Recognition of human COQ4 by an antibody Fv

The target was human mitochondrial ubiquinone biosynthesis protein COQ4 homolog (COQ4): SDGAGPLYSHHLPTSPLQKGLLAAGSAAMALYNPYRHDMVAVLGETTGHRTLKVLRDQMRRDPEGAQILQERPRISTSTLDLGKLQSLPEGSLGREYLRFLDVNRVSPDTRAPTRFVDDEELAYVIQRYREVHDMLHTLLGMPTNILGEIVVKWFEAVQTGLPMCILGAFFGPIRLGAQSLQVLVSELIPWAVQNGRRAPCVLNLYYERRWEQSLRALREELGITAPPMHVQGLA

The starting antibody Fv was: VH: QVQLVQSGAEVKKPGASVKVSCKASGYTFTDYYMHWVRQAPGQGLEWMGYINPNSGYTKYAQNFQDRVTMTRDTSISTAYMELSRLRSDDTAVYYCAREGKTNYFWGYFDYWGQGTTVTVSS VL: DIVMSQSPSSLSASVGDRVTITCKSSQSVLYSRNNKNYLAWYQQKPGKSPKLLIYWASTRESGVPDRFSGSGSGTDFTLTISSLQPEDFATYYCQQYYSWYTFGQGTKLEIK

Backbone model:
Amino acid sequence: SDGAGPLYSHHLPTSPLQKGLLAAGSAAMALYNPYRHDMVAVLGETTGHRTLKVLRDQMRRDPEGAQILQERPRISTSTLDLGKLQSLPEGSLGREYLRFLDVNRVSPDTRAPTRFVDDEELAYVIQRYREVHDMLHTLLGMPTNILGEIVVKWFEAVQTGLPMCILGAFFGPIRLGAQSLQVLVSELIPWAVQNGRRAPCVLNLYYERRWEQSLRALREELGITAPPMHVQGLA
Amino acid sequence: QVQLVQSGAEVKKPGASVKVSCKASGYTFTDYYMHWVRQAPGQGLEWMGYINPNSGYTKYAQNFQDRVTMTRDTSISTAYMELSRLRSDDTAVYYCAREGKTNYFWGYFDYWGQGTTVTVSS
Amino acid sequence: DIVMSQSPSSLSASVGDRVTITCKSSQSVLYSRNNKNYLAWYQQKPGKSPKLLIYWASTRESGVPDRFSGSGSGTDFTLTISSLQPEDFATYYCQQYYSWYTFGQGTKLEIK
């Protein structure tokens, strides 16, 4: 509501009441249909302000994180050189990221722009989190099926504290069968939580400058261990 | 072999602008950040800012924020630094310097241009 | 901003001497994630551009003679020339790259 124009491209200012309604509605819609990525985005944007400030502040104190906040890099189909990634050695971050995209039949993020965050820098932080989500799949060795997504959400909840990650981690399992739920609770959640606590903040990694880095070496740097089992076939 | 070749010396009057070029060769221009550093006569090195040649993103040191513009032309592997509203205390040698990168470590300046002397006098 | 302070400002020495130059940062430049000190040393001869000598506080750049060595950690760093040669008379700068980029004010090394 200043007269100078929007805080950033696509910003939609909302009152606290409007944010509450958007948060409640988007949470209900995301629980009803977890593939409503637009509702998950609305939920994150309307509920994350305090947590985004904490994440932004710790990024500012980290040399690599501060550079990310200044340069505002993007990971998308328009910014990636897929040919260059294909030319990288087997086992590099970039090559394994490309393999993840191919195996799981996904593309780099085409998500809607951030709209409901009332601070330009915090809006970038949540957008960066969304864009590196597939990178977290690559780091953790998790597919995009329902079980894999829940495991990544547990890691993200521990790492970020974002309300949407906590809710996704806690309520996502409602859609699992008994075998998948048993494996999730007994094996995968403990693994995800342990790695989330041990690893440094993964938002402080400038992935675009690290494509050539061995994925094994990067996992060792971060303290990320191999998953206890293959998740691909358990959905 | 990596080479950074800068444009020739300039003499300017106060209030004018100067644009210094830095042509890179011997490496992939868009893979390495380019910095500008100046050195007034008898003085030390002063960091002015950088450009990411791939994206065009720039960051300037606070004292130059309102007067400096850094650009690049990727088709000829050339970076530019323009300083406006020149003052006599802007008399200095202006260097371009490439930010080194080994594995995933960066931040130090491994290759420097020969320098461009800019003299501001009335 | 991280302020870098060098001492001495100037130094006279003879060929063959062991020379040390110190550099202090106003805050630590040690990054705990990779355990590296984000500090570089440059040599600049009169009328020439600076030349990288040492990065990561102690790693010699390719082609730099082994008489040059760097040491230190955190906030206190030292450049040592073990046996001074005639071509080593120059001005030396430290630089931190932990948080943005700042240079020390320089140390001029002159022949006695």

The site was largely helical and highly charged, centred on target residues Arg61 to Glu71 and Pro200 to Gln213, together with Lys84 and Glu221. Numbering is sequential along each chain, not by an antibody scheme. All structures and outcomes were computed, and none came from a binding experiment.

In the first step, heavy-chain Y104T ranked far worse than the starting design. Tyr104, in CDR-H3, had rested against target Arg210 and Gln213. Short, branched threonine may have fitted there poorly, but no reliable model of the complex emerged to show how.

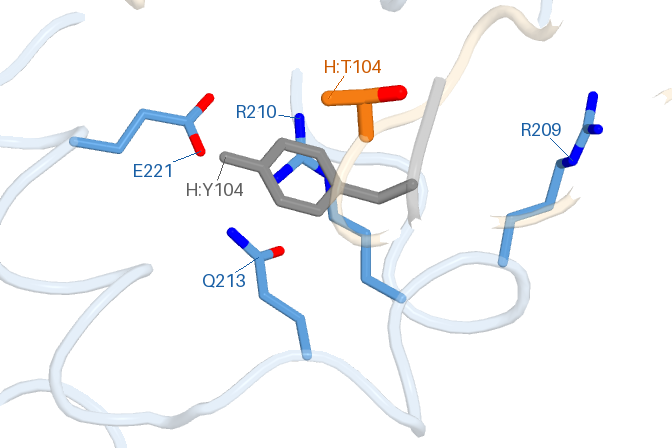
Heavy-chain Y104T near target Arg210 and Gln213, with the old side chain gray, the new one orange and target residues blue. In every panel, a dashed line is a polar contact in that particular model; the discussion ignores those that don't recur across predictions.

Heavy-chain Y50K and W106S together brought a large predicted loss. Tyr50 had hydrogen-bonded to target Glu71, while Trp106 had bonded to target Gln67 and lain against Glu64, Tyr206 and Arg209. Serine could hardly cover the same surface, but the binding geometry was uncertain and neither replacement was isolated.

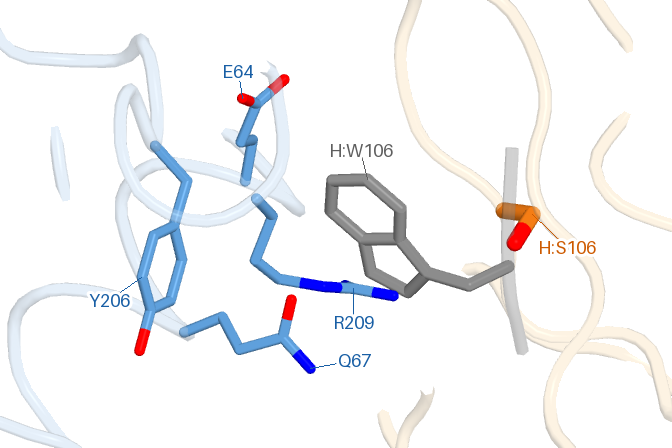
Heavy-chain W106S with target Glu64, Gln67, Tyr206 and Arg209.

With heavy-chain Y57G and T102G, predicted affinity rose sharply, and the pair became the running best. Tyr57, in CDR-H2, had hydrogen-bonded to target Gln70 and touched Glu71, whereas position 102 made no lasting contact before or after. Neighbours took over: heavy-chain Asn52 bonded to Glu71, the Thr58 backbone bonded to Gln70, and Lys59 settled against that glutamine. Removing the ring may have let the loop approach the helix, although added flexibility at 102 could also have contributed.

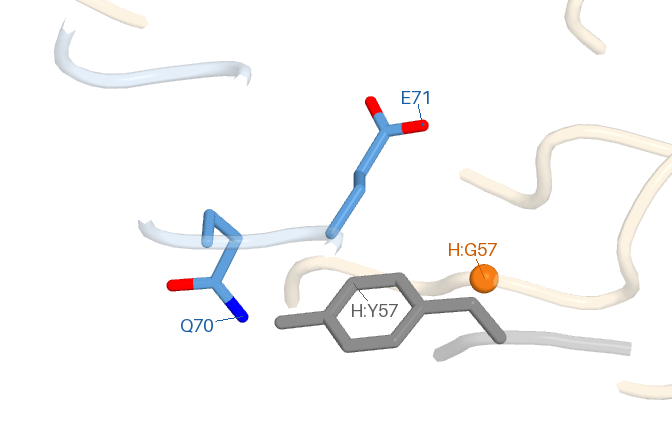
Heavy-chain Y57G with target Gln70 and Glu71.

Heavy-chain D31W and W106K with light-chain W100A ranked far worse than the running best. Trp31 lay against target Lys84, Trp211 and Glu212, but the aspartate's salt bridge to Lys84 was gone. Lys106 only grazed target Gln67 and Arg209, where tryptophan had covered Pro63 and Glu64. Light-chain Ala100 lost the contacts with target Ala66, Gln67 and Gln70. One new aromatic surface apparently could not repay these losses.

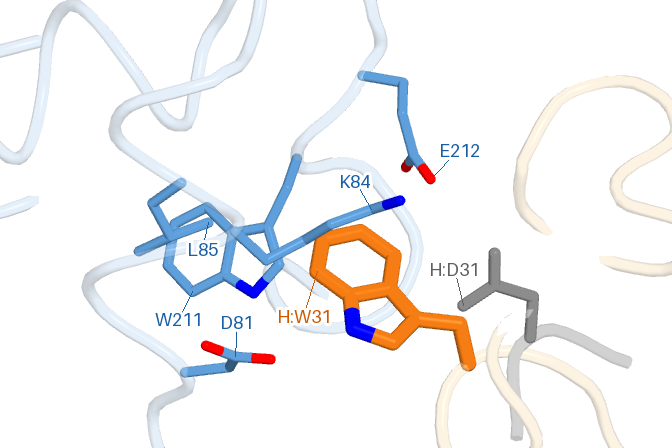
Heavy-chain D31W with target Lys84, Trp211 and Glu212.

Heavy-chain K101Y, G102T and F105Y were predicted to weaken binding greatly. Lys101 had formed a salt bridge with target Glu212, despite the like charge of target Lys84 nearby, and Phe105 had touched target Glu64. Losing the positive charge was a possible cause, but the antibody could not be placed with confidence.

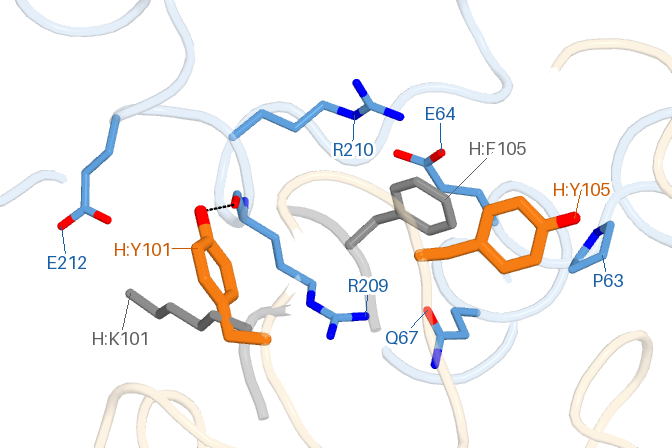
Heavy-chain F105Y and K101Y with target Glu64, Arg210 and Glu212.

Combining heavy-chain G102T and F105Y with light-chain S99D gave a predicted loss. Tyr105 hydrogen-bonded to target Arg210 and Glu221, while light-chain Arg33 lost its salt bridge to Glu221. Neither Thr102 nor Asp99 engaged the target steadily, though an added negative charge may have been unwelcome at a site rich in carboxylates.

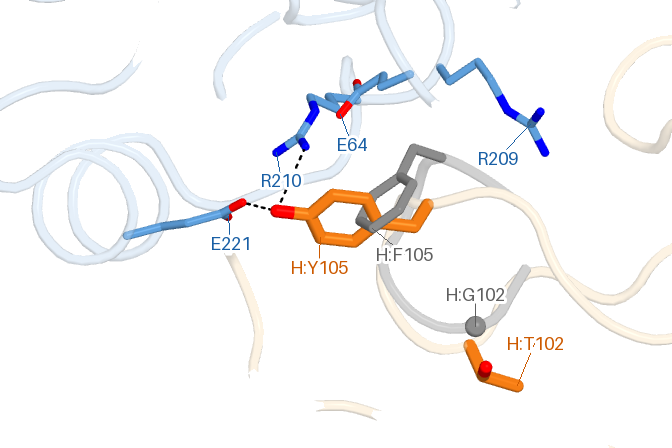
Heavy-chain F105Y and G102T with target Glu64, Arg210 and Glu221.

Combining heavy-chain G102T and F105Y with heavy-chain G100A gave a predicted gain, and all three were carried forward. Tyr105 again bonded to target Glu221, as a phenylalanine side chain could not. Light-chain Arg33 exchanged Glu221 for target Leu205 and the Asn204 backbone, and heavy-chain Lys101 lost its bridge to target Glu212. Ala100 and Thr102 made no persistent contact. The contrast with the previous step therefore lay in adding Ala100, omitting light-chain Asp99, or both.

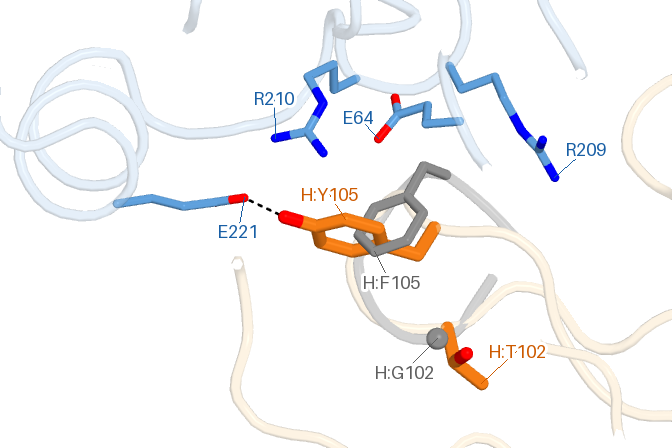
Heavy-chain F105Y and G102T beside target Glu64, Arg209, Arg210 and Glu221.

Heavy-chain A100G and N103H left predicted affinity about the same, and the running best stood. Neither position held the target before or after, and the result suggested that the methyl group of Ala100 was dispensable.

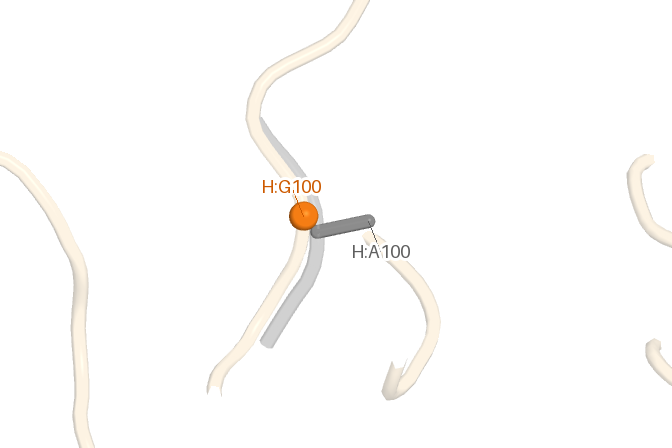
Heavy-chain A100G, with no target residue close enough to draw.

Predicted affinity fell with heavy-chain A100G and W106S. Serine kept none of the tryptophan's contacts with target Pro63, Glu64 and Gln67, and heavy-chain Tyr105 let go of target Glu221. Since A100G had just been tolerated, the missing indole ring was the likelier cause.

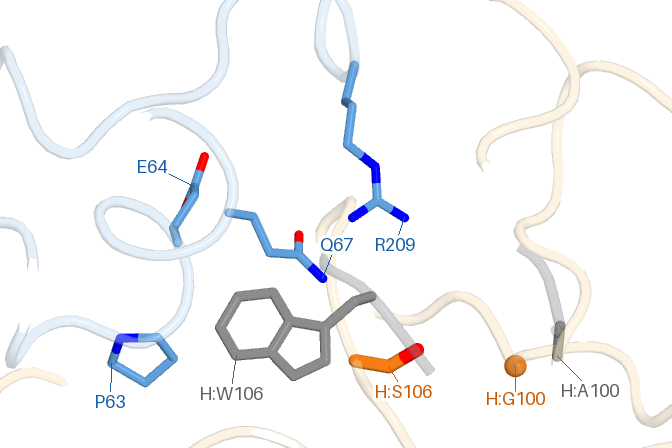
Heavy-chain W106S and A100G with target Pro63, Glu64 and Gln67.

The next step, heavy-chain Y104L and W106E with light-chain Y31K, produced a large predicted loss. Light-chain Tyr31 had hydrogen-bonded to target Asp62 and leaned on Pro63, while the heavy-chain rings had covered the target around Arg210 and Glu64. Removing three aromatics probably stripped away too much packing, but no dependable binding geometry was obtained.

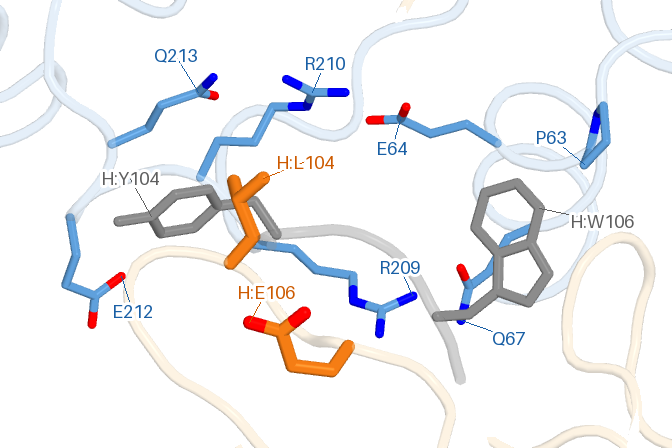
Heavy-chain Y104L and W106E with target Pro63, Glu64, Arg210 and Gln213.

Heavy-chain A100G and W106F with light-chain Y101W ranked far worse. Phe106 still met target Pro63 and Gln67 but no longer Glu64, and heavy-chain Tyr104 came away from target Arg210, Glu212 and Gln213, although hydrogen bonds formed elsewhere. Light-chain Trp101 had no stable target partner. Its bulk, or the smaller ring at 106, may have displaced CDR-H3.

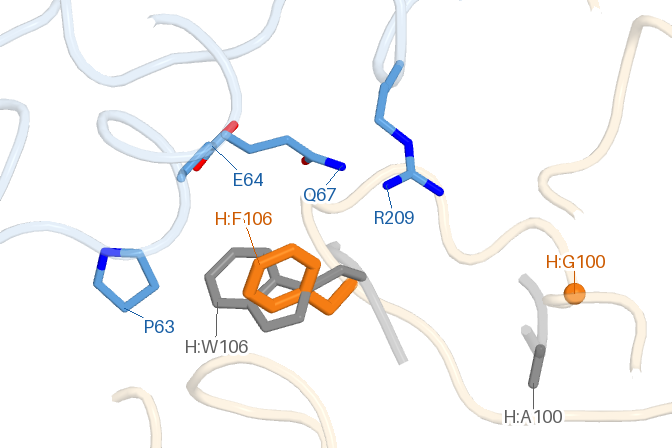
Heavy-chain W106F and A100G with target Pro63, Glu64 and Gln67.

Heavy-chain S55T and A100G with light-chain Y97H were predicted to strengthen binding slightly, giving a new running best. None of these positions contacted the target consistently, so the effect was presumably indirect. The heavy-chain Tyr104 backbone gained a hydrogen bond to target Arg210, and heavy-chain Trp106 traded packing against target Pro63 and Gln67 for a bond to Gln67. Light-chain Arg33 lost a salt bridge to target Asp62.

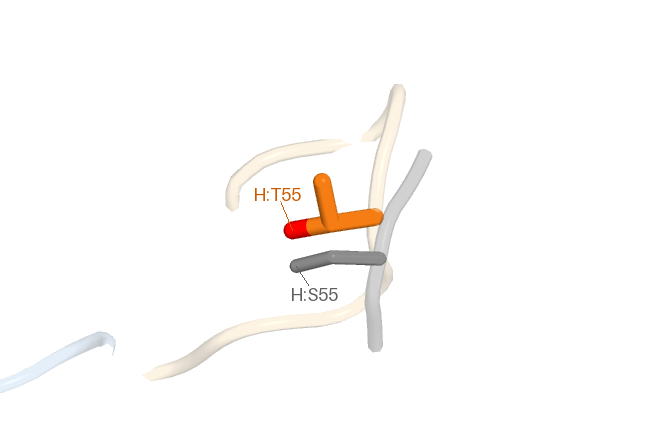
Heavy-chain S55T, with no target residue close enough to draw.

Heavy-chain Y104S and light-chain R33K ranked about level with the running best and were not kept. Ser104 preserved the backbone bond to target Arg210 and still touched Arg210 and Gln213. Lys33 retained the salt bridge to target Glu64 and the contacts with Pro200 and Leu205, but not the bond to Asn204. A ring at 104 thus seemed unnecessary here, perhaps because heavy-chain Lys101 regained target Glu212. Threonine's earlier loss may have reflected its branching or the different surrounding sequence.

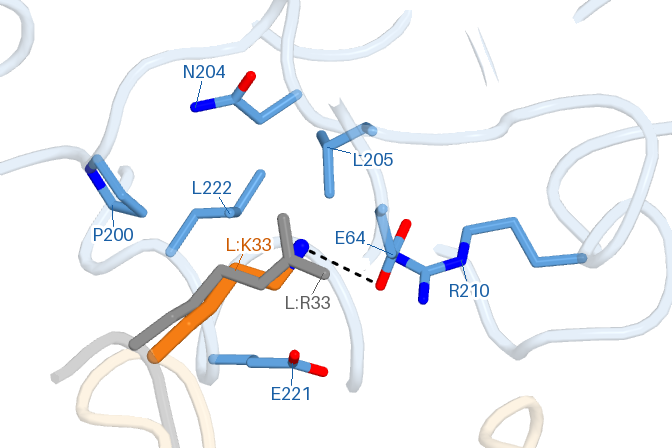
Light-chain R33K with target Glu64, Pro200, Asn204 and Leu205.

Light-chain Y38I ranked slightly worse. Isoleucine, like tyrosine, sat against target Pro63. Heavy-chain Glu99 lost its salt bridge to target Arg209, but other polar contacts appeared, so the contacts did not clearly explain the small decline.

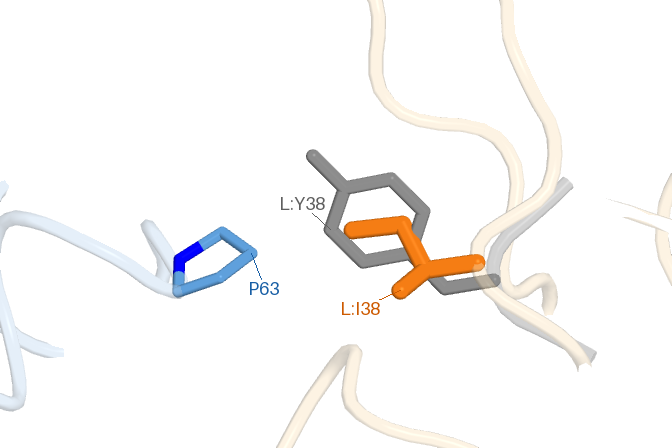
Light-chain Y38I with target Pro63.

The best design overall came from the twelfth step and carried heavy-chain S55T, Y57G and F105Y and light-chain Y97H. It ranked far better than the start, with a confidently predicted interface.

Its sequence was: VH: QVQLVQSGAEVKKPGASVKVSCKASGYTFTDYYMHWVRQAPGQGLEWMGYINPNTGGTKYAQNFQDRVTMTRDTSISTAYMELSRLRSDDTAVYYCAREGKTNYYWGYFDYWGQGTTVTVSS VL: DIVMSQSPSSLSASVGDRVTITCKSSQSVLYSRNNKNYLAWYQQKPGKSPKLLIYWASTRESGVPDRFSGSGSGTDFTLTISSLQPEDFATYYCQQHYSWYTFGQGTKLEIK

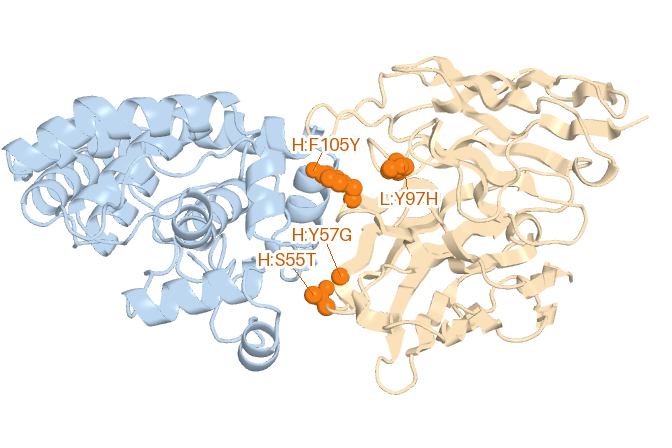
The final complex, with the target pale blue, the binder pale orange and side chains that differ from the start as orange spheres.

The predictions favored aromatic side chains that could also hydrogen-bond to this charged surface. On the heavy chain these were Tyr33 and Tyr50 at target Glu71, Tyr105 at target Glu221, and especially Trp106 among target Glu64, Gln67 and Arg209. Light-chain Tyr31, Tyr38 and Tyr98 gathered around target Pro63, and light-chain Trp100 covered target Ala66, Gln67 and Gln70. Favored designs also placed a long, positive side chain at light-chain 33 near target Glu64, tyrosine or possibly serine at heavy-chain 104, and glycine at heavy-chain 57, though that glycine was never tested alone. The predictions argued against threonine at heavy-chain 104 and, mildly, isoleucine at light-chain 38. Within combinations, they disfavored every replacement of heavy-chain Trp106, tyrosine at heavy-chain 101, aspartate at light-chain 99, and charged residues in place of interface aromatics.